# Mutations in a minibinder against an Ideonella Tsi6 domain-containing protein

The starting design was a 63-residue minibinder whose N-terminal loop and three helices lay against a largely helical surface of the target, a Tsi6 domain-containing protein from an unclassified Ideonella. All structures and binding effects described here were computed rather than measured.

Target sequence: MTHPSPIPQALTRCLELLQTHPHSQPLQSCKAQLEYLQELVDGRRQDAQRLNEIILGVYAAREFEALDMGFAEMLYAVEDVVKTLKA

Starting design: QNAPPPFASGEYREEHEAYVEANRLKDRGDRAGTLAVLLRVFAKRGVPEDSREYRRIMELYLQ

Computed backbone of the complex, before any changes:
């Protein structure tokens, strides 16, 4: 049985957090990065060069371990996926 | 031909771009350059060397 994909899991949680923090620029940035990754993985986008612009692990360490550790862990899991996409 | 918008805006834009440069240096295997960028960002933001944030980011880029 396969694991749930971390990108849609993180995006769902990011959108939930945005409902209560709609002006959070860290969350808005995470949403944009996760949407890009989802589109890339789904084949709806082909510009893989922006993978180098993904810094979700930095946002996890800087912003979210104190605020929502579960979301931070999801972002670290997404960073592992990004590493494999860049290989 | 149009450039997509950056992932960060406002006060986070410059720092996001610095971490993107660190990604480029890391992907090229330039560990000294990567460290120099991280130390510059940490100094500008006042991130203490003994903080969890410092350790986690160092691990993300230099481990």
């Amino acid at each position: 049985m396969t694991h749930p994909s971390p990108i849609p899991q993180a995006l769902t949680r990011c959108l939930e957090l945005l409902q209560t923090h709609p002006h959070s620029q860290p969350l808005q940035s995470c949403k944009a990065q996760l949407e890009y990754l989802q589109e890339l993985v789904d084949g709806r986008r082909q510009d893989a060069q922006r993978l180098n612009e993904i810094i979700l692990g930095v946002y996890a360490a800087r912003e979210f371990e104190a605020l929502d550790m579960g979301f931070a862990e999801m972002l670290y899991a997404v960073e592992d996926v990004v590493k494999t996409l860049k290989a | 031909q149009n450039a997509p918008p950056p992932f960060a805006s406002g006060e986070y834009r410059e720092e996001h771009e610095a971490y993107v440069e660190a990604n480029r240096l890391k992907d090229r295997g330039d560990r000294a350059g990567t460290l120099a960028v991280l130390l510059r960002v940490f100094a500008k933001r006042g991130v203490p060397e003994d903080s969890r944030e410092y350790r986690r980011i160092m691990e993300l880029y230099l481990q």

In the binder's loop, Phe7 occupied a pocket lined by target Ala32, Gln33, Tyr36, Arg50, Glu53 and Ile54. Helix 1 ran along target Asn52 to Tyr59, helix 2 reached target Arg62, and helix 3 covered target Gly57, Ala61, Glu65 and Tyr76. Each round mutated the best sequence so far, the working design, and was judged against it.

## Round 1: Val20Leu

Binder Val20, in helix 1, rested against target Glu53. Mutation to leucine was predicted to diminish binding and was dropped. Leu20 still touched Glu53, but binder His16 lost its hydrogen bond to that residue's backbone, suggesting that the longer side chain nudged the helix.

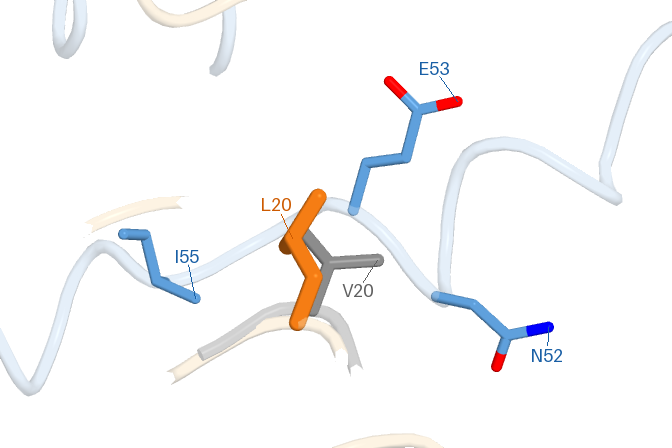
Val20Leu, with the old side chain in gray, the new one in orange, and target Asn52, Glu53 and Ile55 in blue. The close-ups each come from a single predicted structure, whose polar contacts are dashed; some don't hold up in repeat predictions, and the text doesn't count them.

## Round 2: His16Gln

In helix 1, His16 contacted target Ile55 and hydrogen-bonded to target Tyr59 and the Glu53 backbone. Glutamine left predicted binding essentially unchanged, so histidine stayed. Gln16 gave up the backbone bond but kept the Ile55 and Tyr59 interactions, which an amide could apparently supply as well as an imidazole.

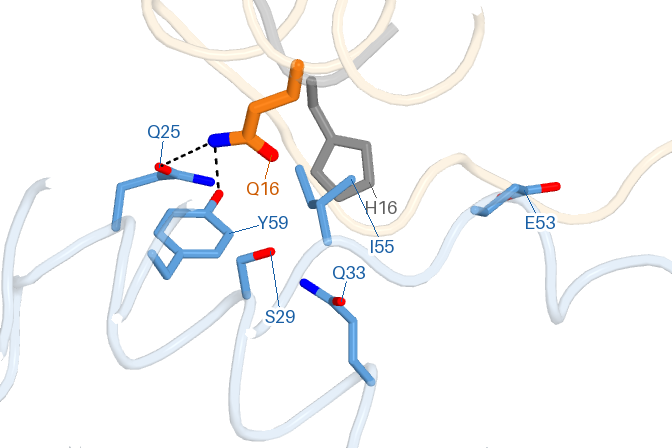
His16Gln beside target Glu53, Ile55 and Tyr59.

## Round 3: Gln1Asn/Ala3Phe/Pro4Ala

Of these loop residues, only Pro4 consistently touched the target, at Arg50. The triple mutant outperformed the starting sequence in silico and became the working design. Ala4 retained the Arg50 contact, while Asn1 and Phe3 found no lasting partner, so the contacts did not explain the gain.

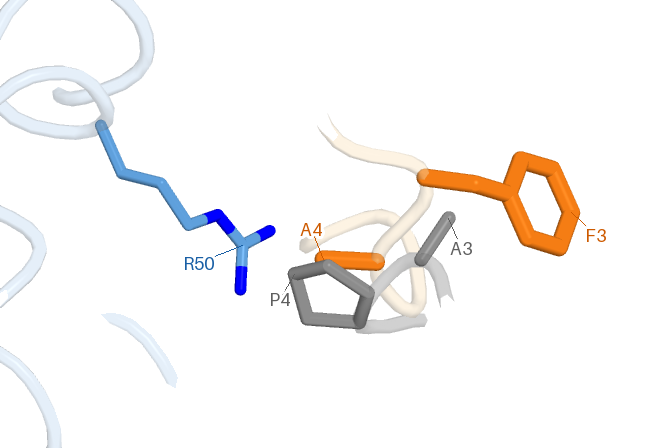
Pro4Ala and Ala3Phe with target Arg50.

## Round 4: Tyr12Gln

Binder Tyr12, in helix 1, lay against target Gln25, Pro26 and Arg62. Its replacement was predicted to boost binding and was carried forward. Gln12 made no persistent contact, but the loop rearranged. Binder Phe7 withdrew from target Ala32 and Gln33, while binder Phe3 reached Ala32 and formed a backbone hydrogen bond with target Ser29. Binder Asn1 formed another with target Arg50. The benefit may therefore have been indirect, arising from the loop's new position.

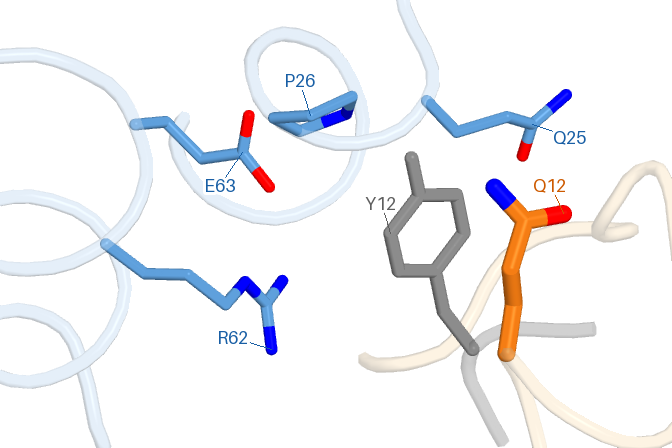
Tyr12Gln near target Gln25, Pro26 and Arg62.

## Round 5: Tyr19Gln/Arg56His

Tyr19 of helix 1 covered target Ile55 and Val58. Arg56 of helix 3 contacted target Ala61 and Tyr76, hydrogen-bonding to the latter, and formed a salt bridge with target Glu65. The pair of mutations was computed to be highly unfavorable and was discarded. The variant could not be placed reliably on the target. Loss of hydrophobic cover, of the salt bridge, or of both may have been responsible.

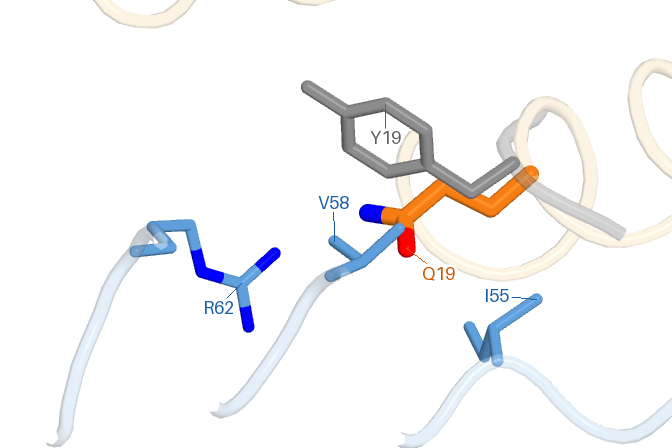
Tyr19Gln, overlaid on the earlier design's pose, with target Ile55, Val58 and Arg62.

## Round 6: Phe7Glu/Arg45Phe

Loop residue Phe7 now touched only target Gln25, and Arg45 of helix 2 pressed against the similarly charged target Arg62. Together, the mutations were predicted to stabilize the complex, and both were kept. Glu7 had no regular partner, Phe45 made a backbone hydrogen bond with Arg62, and binder Val47 and Ile57 closed in on that arginine, Ile57 also reaching target Ala61. Relief of charge repulsion was a plausible cause, although neither mutation was tested alone.

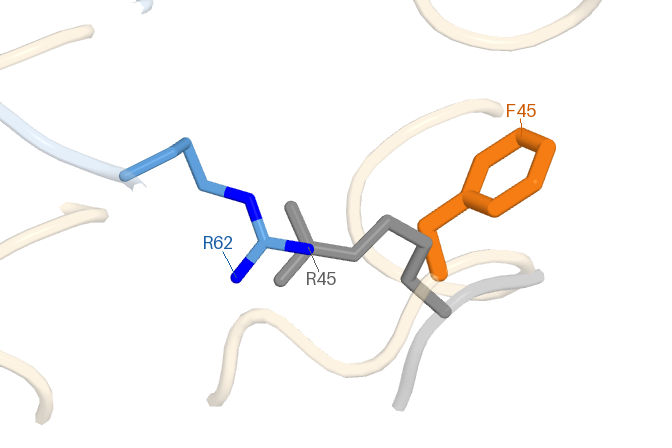
Arg45Phe beside target Arg62.

## Round 7: His16Trp/Arg52His

Binder His16 sat against target Ile55 and Tyr59, hydrogen-bonding to the tyrosine. Arg52, in helix 3, formed a salt bridge with target Glu65 and bonded to the target Ala61 backbone. The variant was expected to be a much weaker binder and was set aside. Trp16 retained only Ile55, and His52 offered Glu65 a hydrogen bond in place of the salt bridge. The bulky indole and the lost charge could each have contributed.

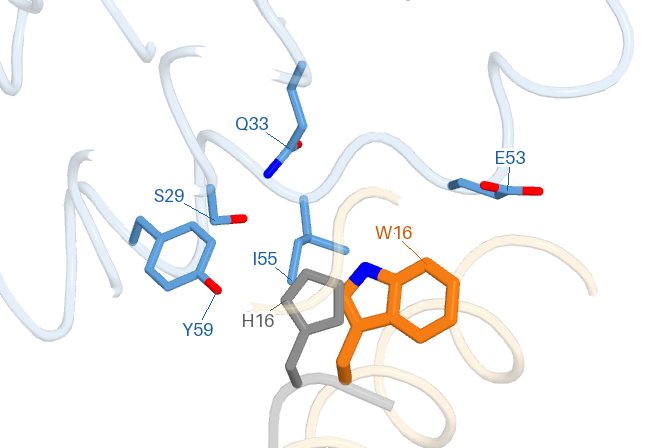
His16Trp with target Glu53, Ile55 and Tyr59.

## Round 8: Phe3Tyr/Lys26Glu

Binder Phe3 by now filled the pocket that Phe7 had first occupied, while Lys26 of helix 1 lay near the like charge of target Lys86. The mutations were predicted to diminish binding sharply and were not adopted. No dependable bound arrangement emerged. Since glutamate should suit a neighboring lysine, a hydroxyl crowding the pocket was the likelier problem, but this was not isolated.

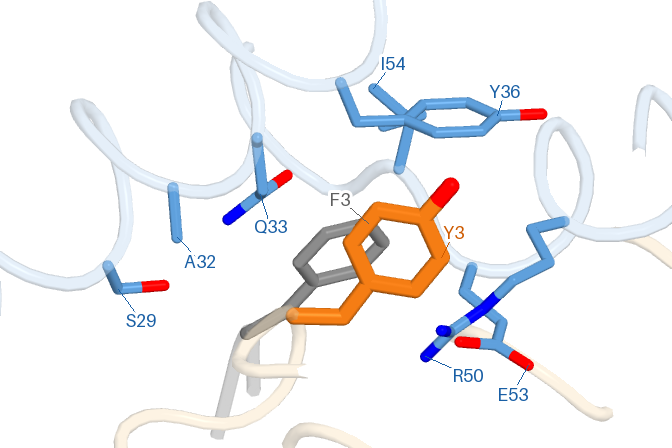
Phe3Tyr among target Ala32, Gln33, Tyr36, Arg50 and Ile54.

## Round 9: Tyr61Phe

In helix 3, Tyr61 leaned on target Val58. Phenylalanine performed about equally in silico, and the working design kept tyrosine. Phe61 preserved the contact, implying that the hydroxyl added little.

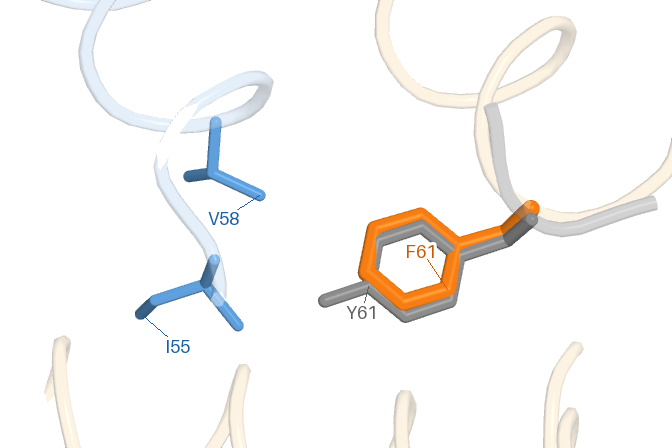
Tyr61Phe near target Ile55 and Val58.

## Round 10: Ile57Ala/Leu60Val

Also in helix 3, Ile57 met target Ala61 and Arg62, and Leu60 met target Gly57 and Tyr76. Shortening both was predicted to destabilize the complex, so neither change was kept. Ala57 only grazed target Val58 and Ala61, and Val60 no longer reached Tyr76. The smaller side chains probably left this nonpolar patch underfilled.

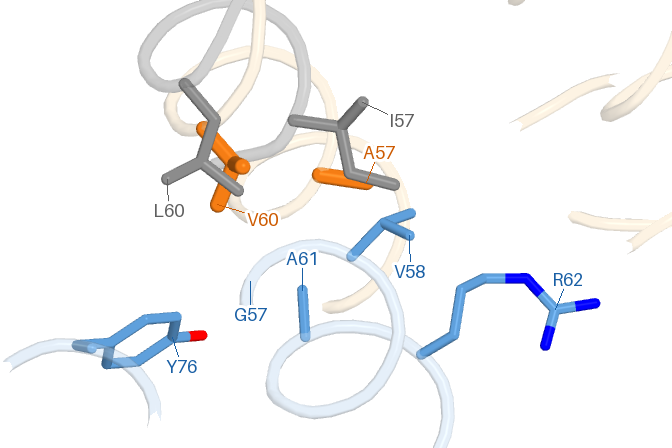
Leu60Val and Ile57Ala with target Gly57, Ala61, Arg62 and Tyr76.

## Round 11: Pro5Asn/Gln12Tyr/Arg56Leu

Loop residue Pro5 brushed target Gln25 and Tyr59, binder Gln12 brushed Gln25, and binder Arg56 engaged target Ala61, Glu65 and Tyr76. The variant underperformed in silico and was dropped. Asn5 remained peripheral, and Tyr12 contacted target Gln25, Pro26 and Tyr59, but Leu56 held only Ala61. Losing the Glu65 salt bridge and reversing the round 4 mutation may both have mattered.

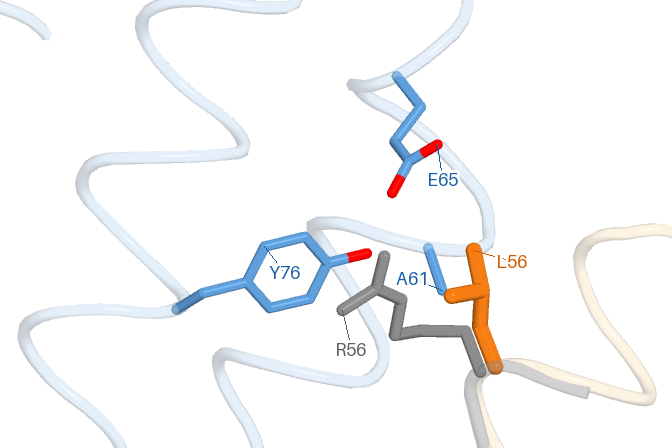
Arg56Leu with target Ala61, Glu65 and Tyr76.

## Round 12: Asp27Tyr/Arg56Tyr

Asp27 of helix 1 and Arg56 of helix 3 formed salt bridges with target Lys86 and Glu65, respectively. The double substitution was computed to be unfavorable and was rejected. Tyr27 lay along Lys86, and Tyr56 against target Gly57, Ala61 and Tyr76, but aromatic contact apparently did not compensate for the lost charge pairing.

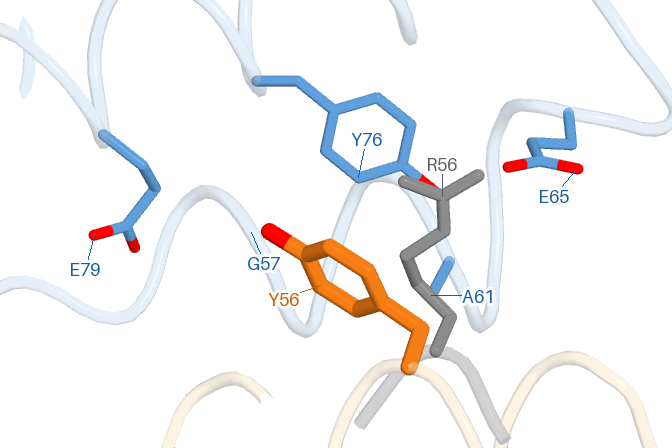
Arg56Tyr near target Gly57, Ala61, Glu65 and Tyr76.

## Round 13: Pro6Tyr/His16Gln/Asp27Lys

Loop residue Pro6 skimmed target Gln25, binder His16 engaged target Ile55 and Tyr59, and binder Asp27 paired with target Lys86. These mutations were predicted to destabilize the complex greatly, leaving the working design in place. Tyr6 lacked a stable contact, Gln16 kept the Tyr59 hydrogen bond, and Lys27 left Lys86, only grazing target Asn52. Because His16Gln had been neutral in an earlier background, the charge reversal was the leading suspect.

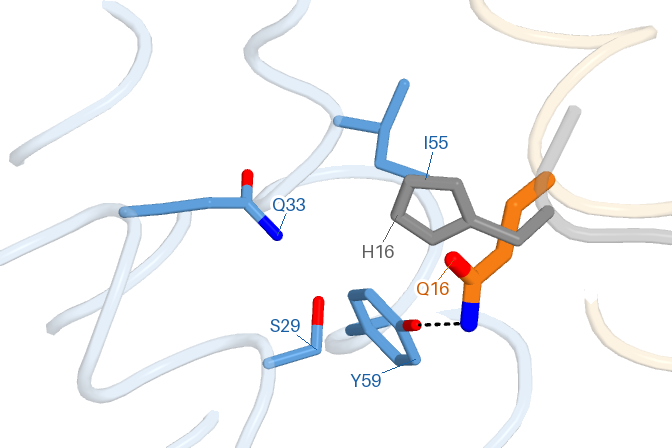
His16Gln with target Ser29, Gln33, Ile55 and Tyr59.

## Round 14: Tyr61Met

The ring of binder Tyr61 still rested on target Val58. Methionine was computed to be roughly neutral and was not retained. Met61 scarcely reached Val58, and binder Arg56 lost its salt bridge with target Glu65. The contacts did not explain why these losses were tolerated.

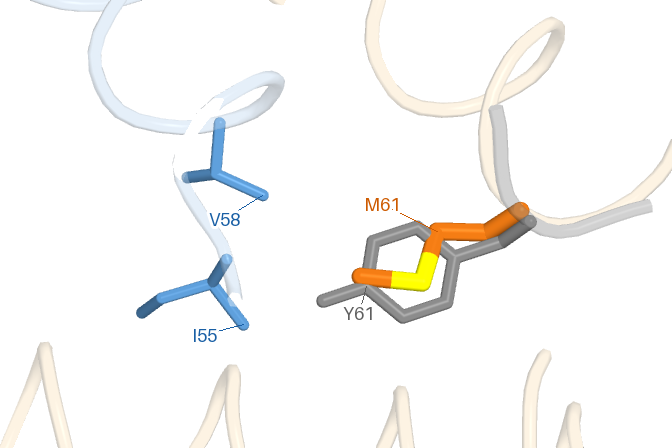
Tyr61Met beside target Ile55 and Val58.

## Round 15: Glu53Arg

The binder's own Glu53, in helix 3, lay against target Arg62. The arginine variant was expected to be a weaker binder and was discarded. Arg53 still touched Arg62, but binder Phe45 and Val47 lost their hold on it, consistent with repulsion disturbing the site.

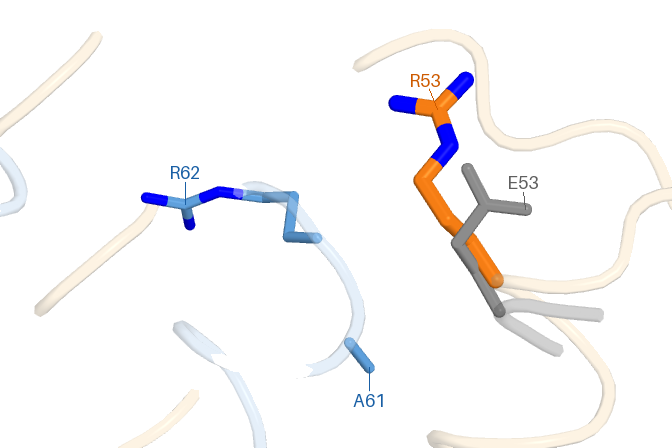
Binder Glu53Arg with target Ala61 and Arg62.

## Round 16: Asn1Gln/Phe3Leu/Gln12Glu

In the binder, Asn1 made a backbone hydrogen bond with target Arg50, Phe3 filled the pocket, and Gln12 lightly touched target Gln25. The combination was predicted to diminish binding and was not kept. Gln1 lost the hydrogen bond, Leu3 stayed in the pocket without reaching target Ile54, and Glu12 remained marginal. A looser loop anchor was one possible cause, though some contacts around target Arg62 also disappeared.

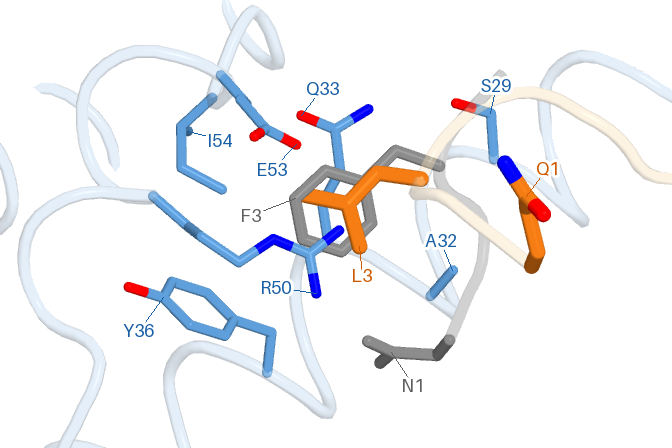
Phe3Leu and Asn1Gln among target Ser29, Tyr36, Arg50 and Ile54.

## Final design: Gln1Asn/Ala3Phe/Pro4Ala/Phe7Glu/Tyr12Gln/Arg45Phe

The best design combined the mutations of rounds 3, 4 and 6 and was expected to be a much stronger binder than the starting sequence.

Final sequence: NNFAPPEASGEQREEHEAYVEANRLKDRGDRAGTLAVLLRVFAKFGVPEDSREYRRIMELYLQ

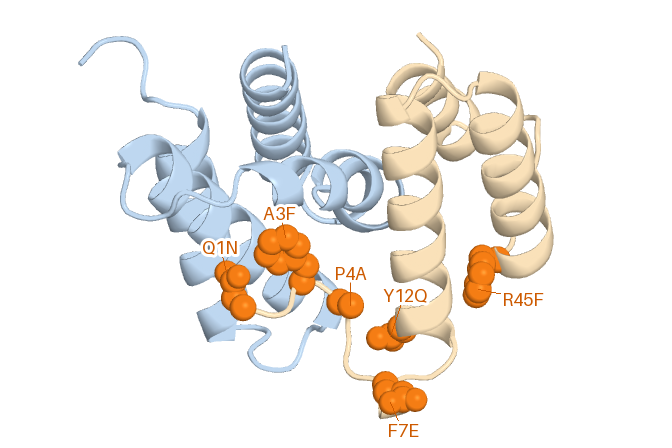
The final complex, with the target in pale blue, the binder in pale orange, and side chains that differ from the start as orange spheres.

The predictions favored phenylalanine at binder position 3, seated in the pocket by target Tyr36 and Ile54, and hydrophobic cover from binder Tyr19, Val20, Ile57 and Leu60. Histidine or glutamine suited position 16, beside target Tyr59, while position 61 accepted tyrosine, phenylalanine or methionine. They also favored complementary charge: aspartate at 27 facing target Lys86, arginines at 52 and 56 facing target Glu65, and no positive charge at 45 or 53 next to target Arg62. Single mutations argued against leucine at 20, tyrosine at 12 and arginine at 53. Combined mutations argued, less directly, against tyrosine or leucine at 3, tryptophan at 16, shrinking the hydrophobic side chains, and removing or reversing the paired charges.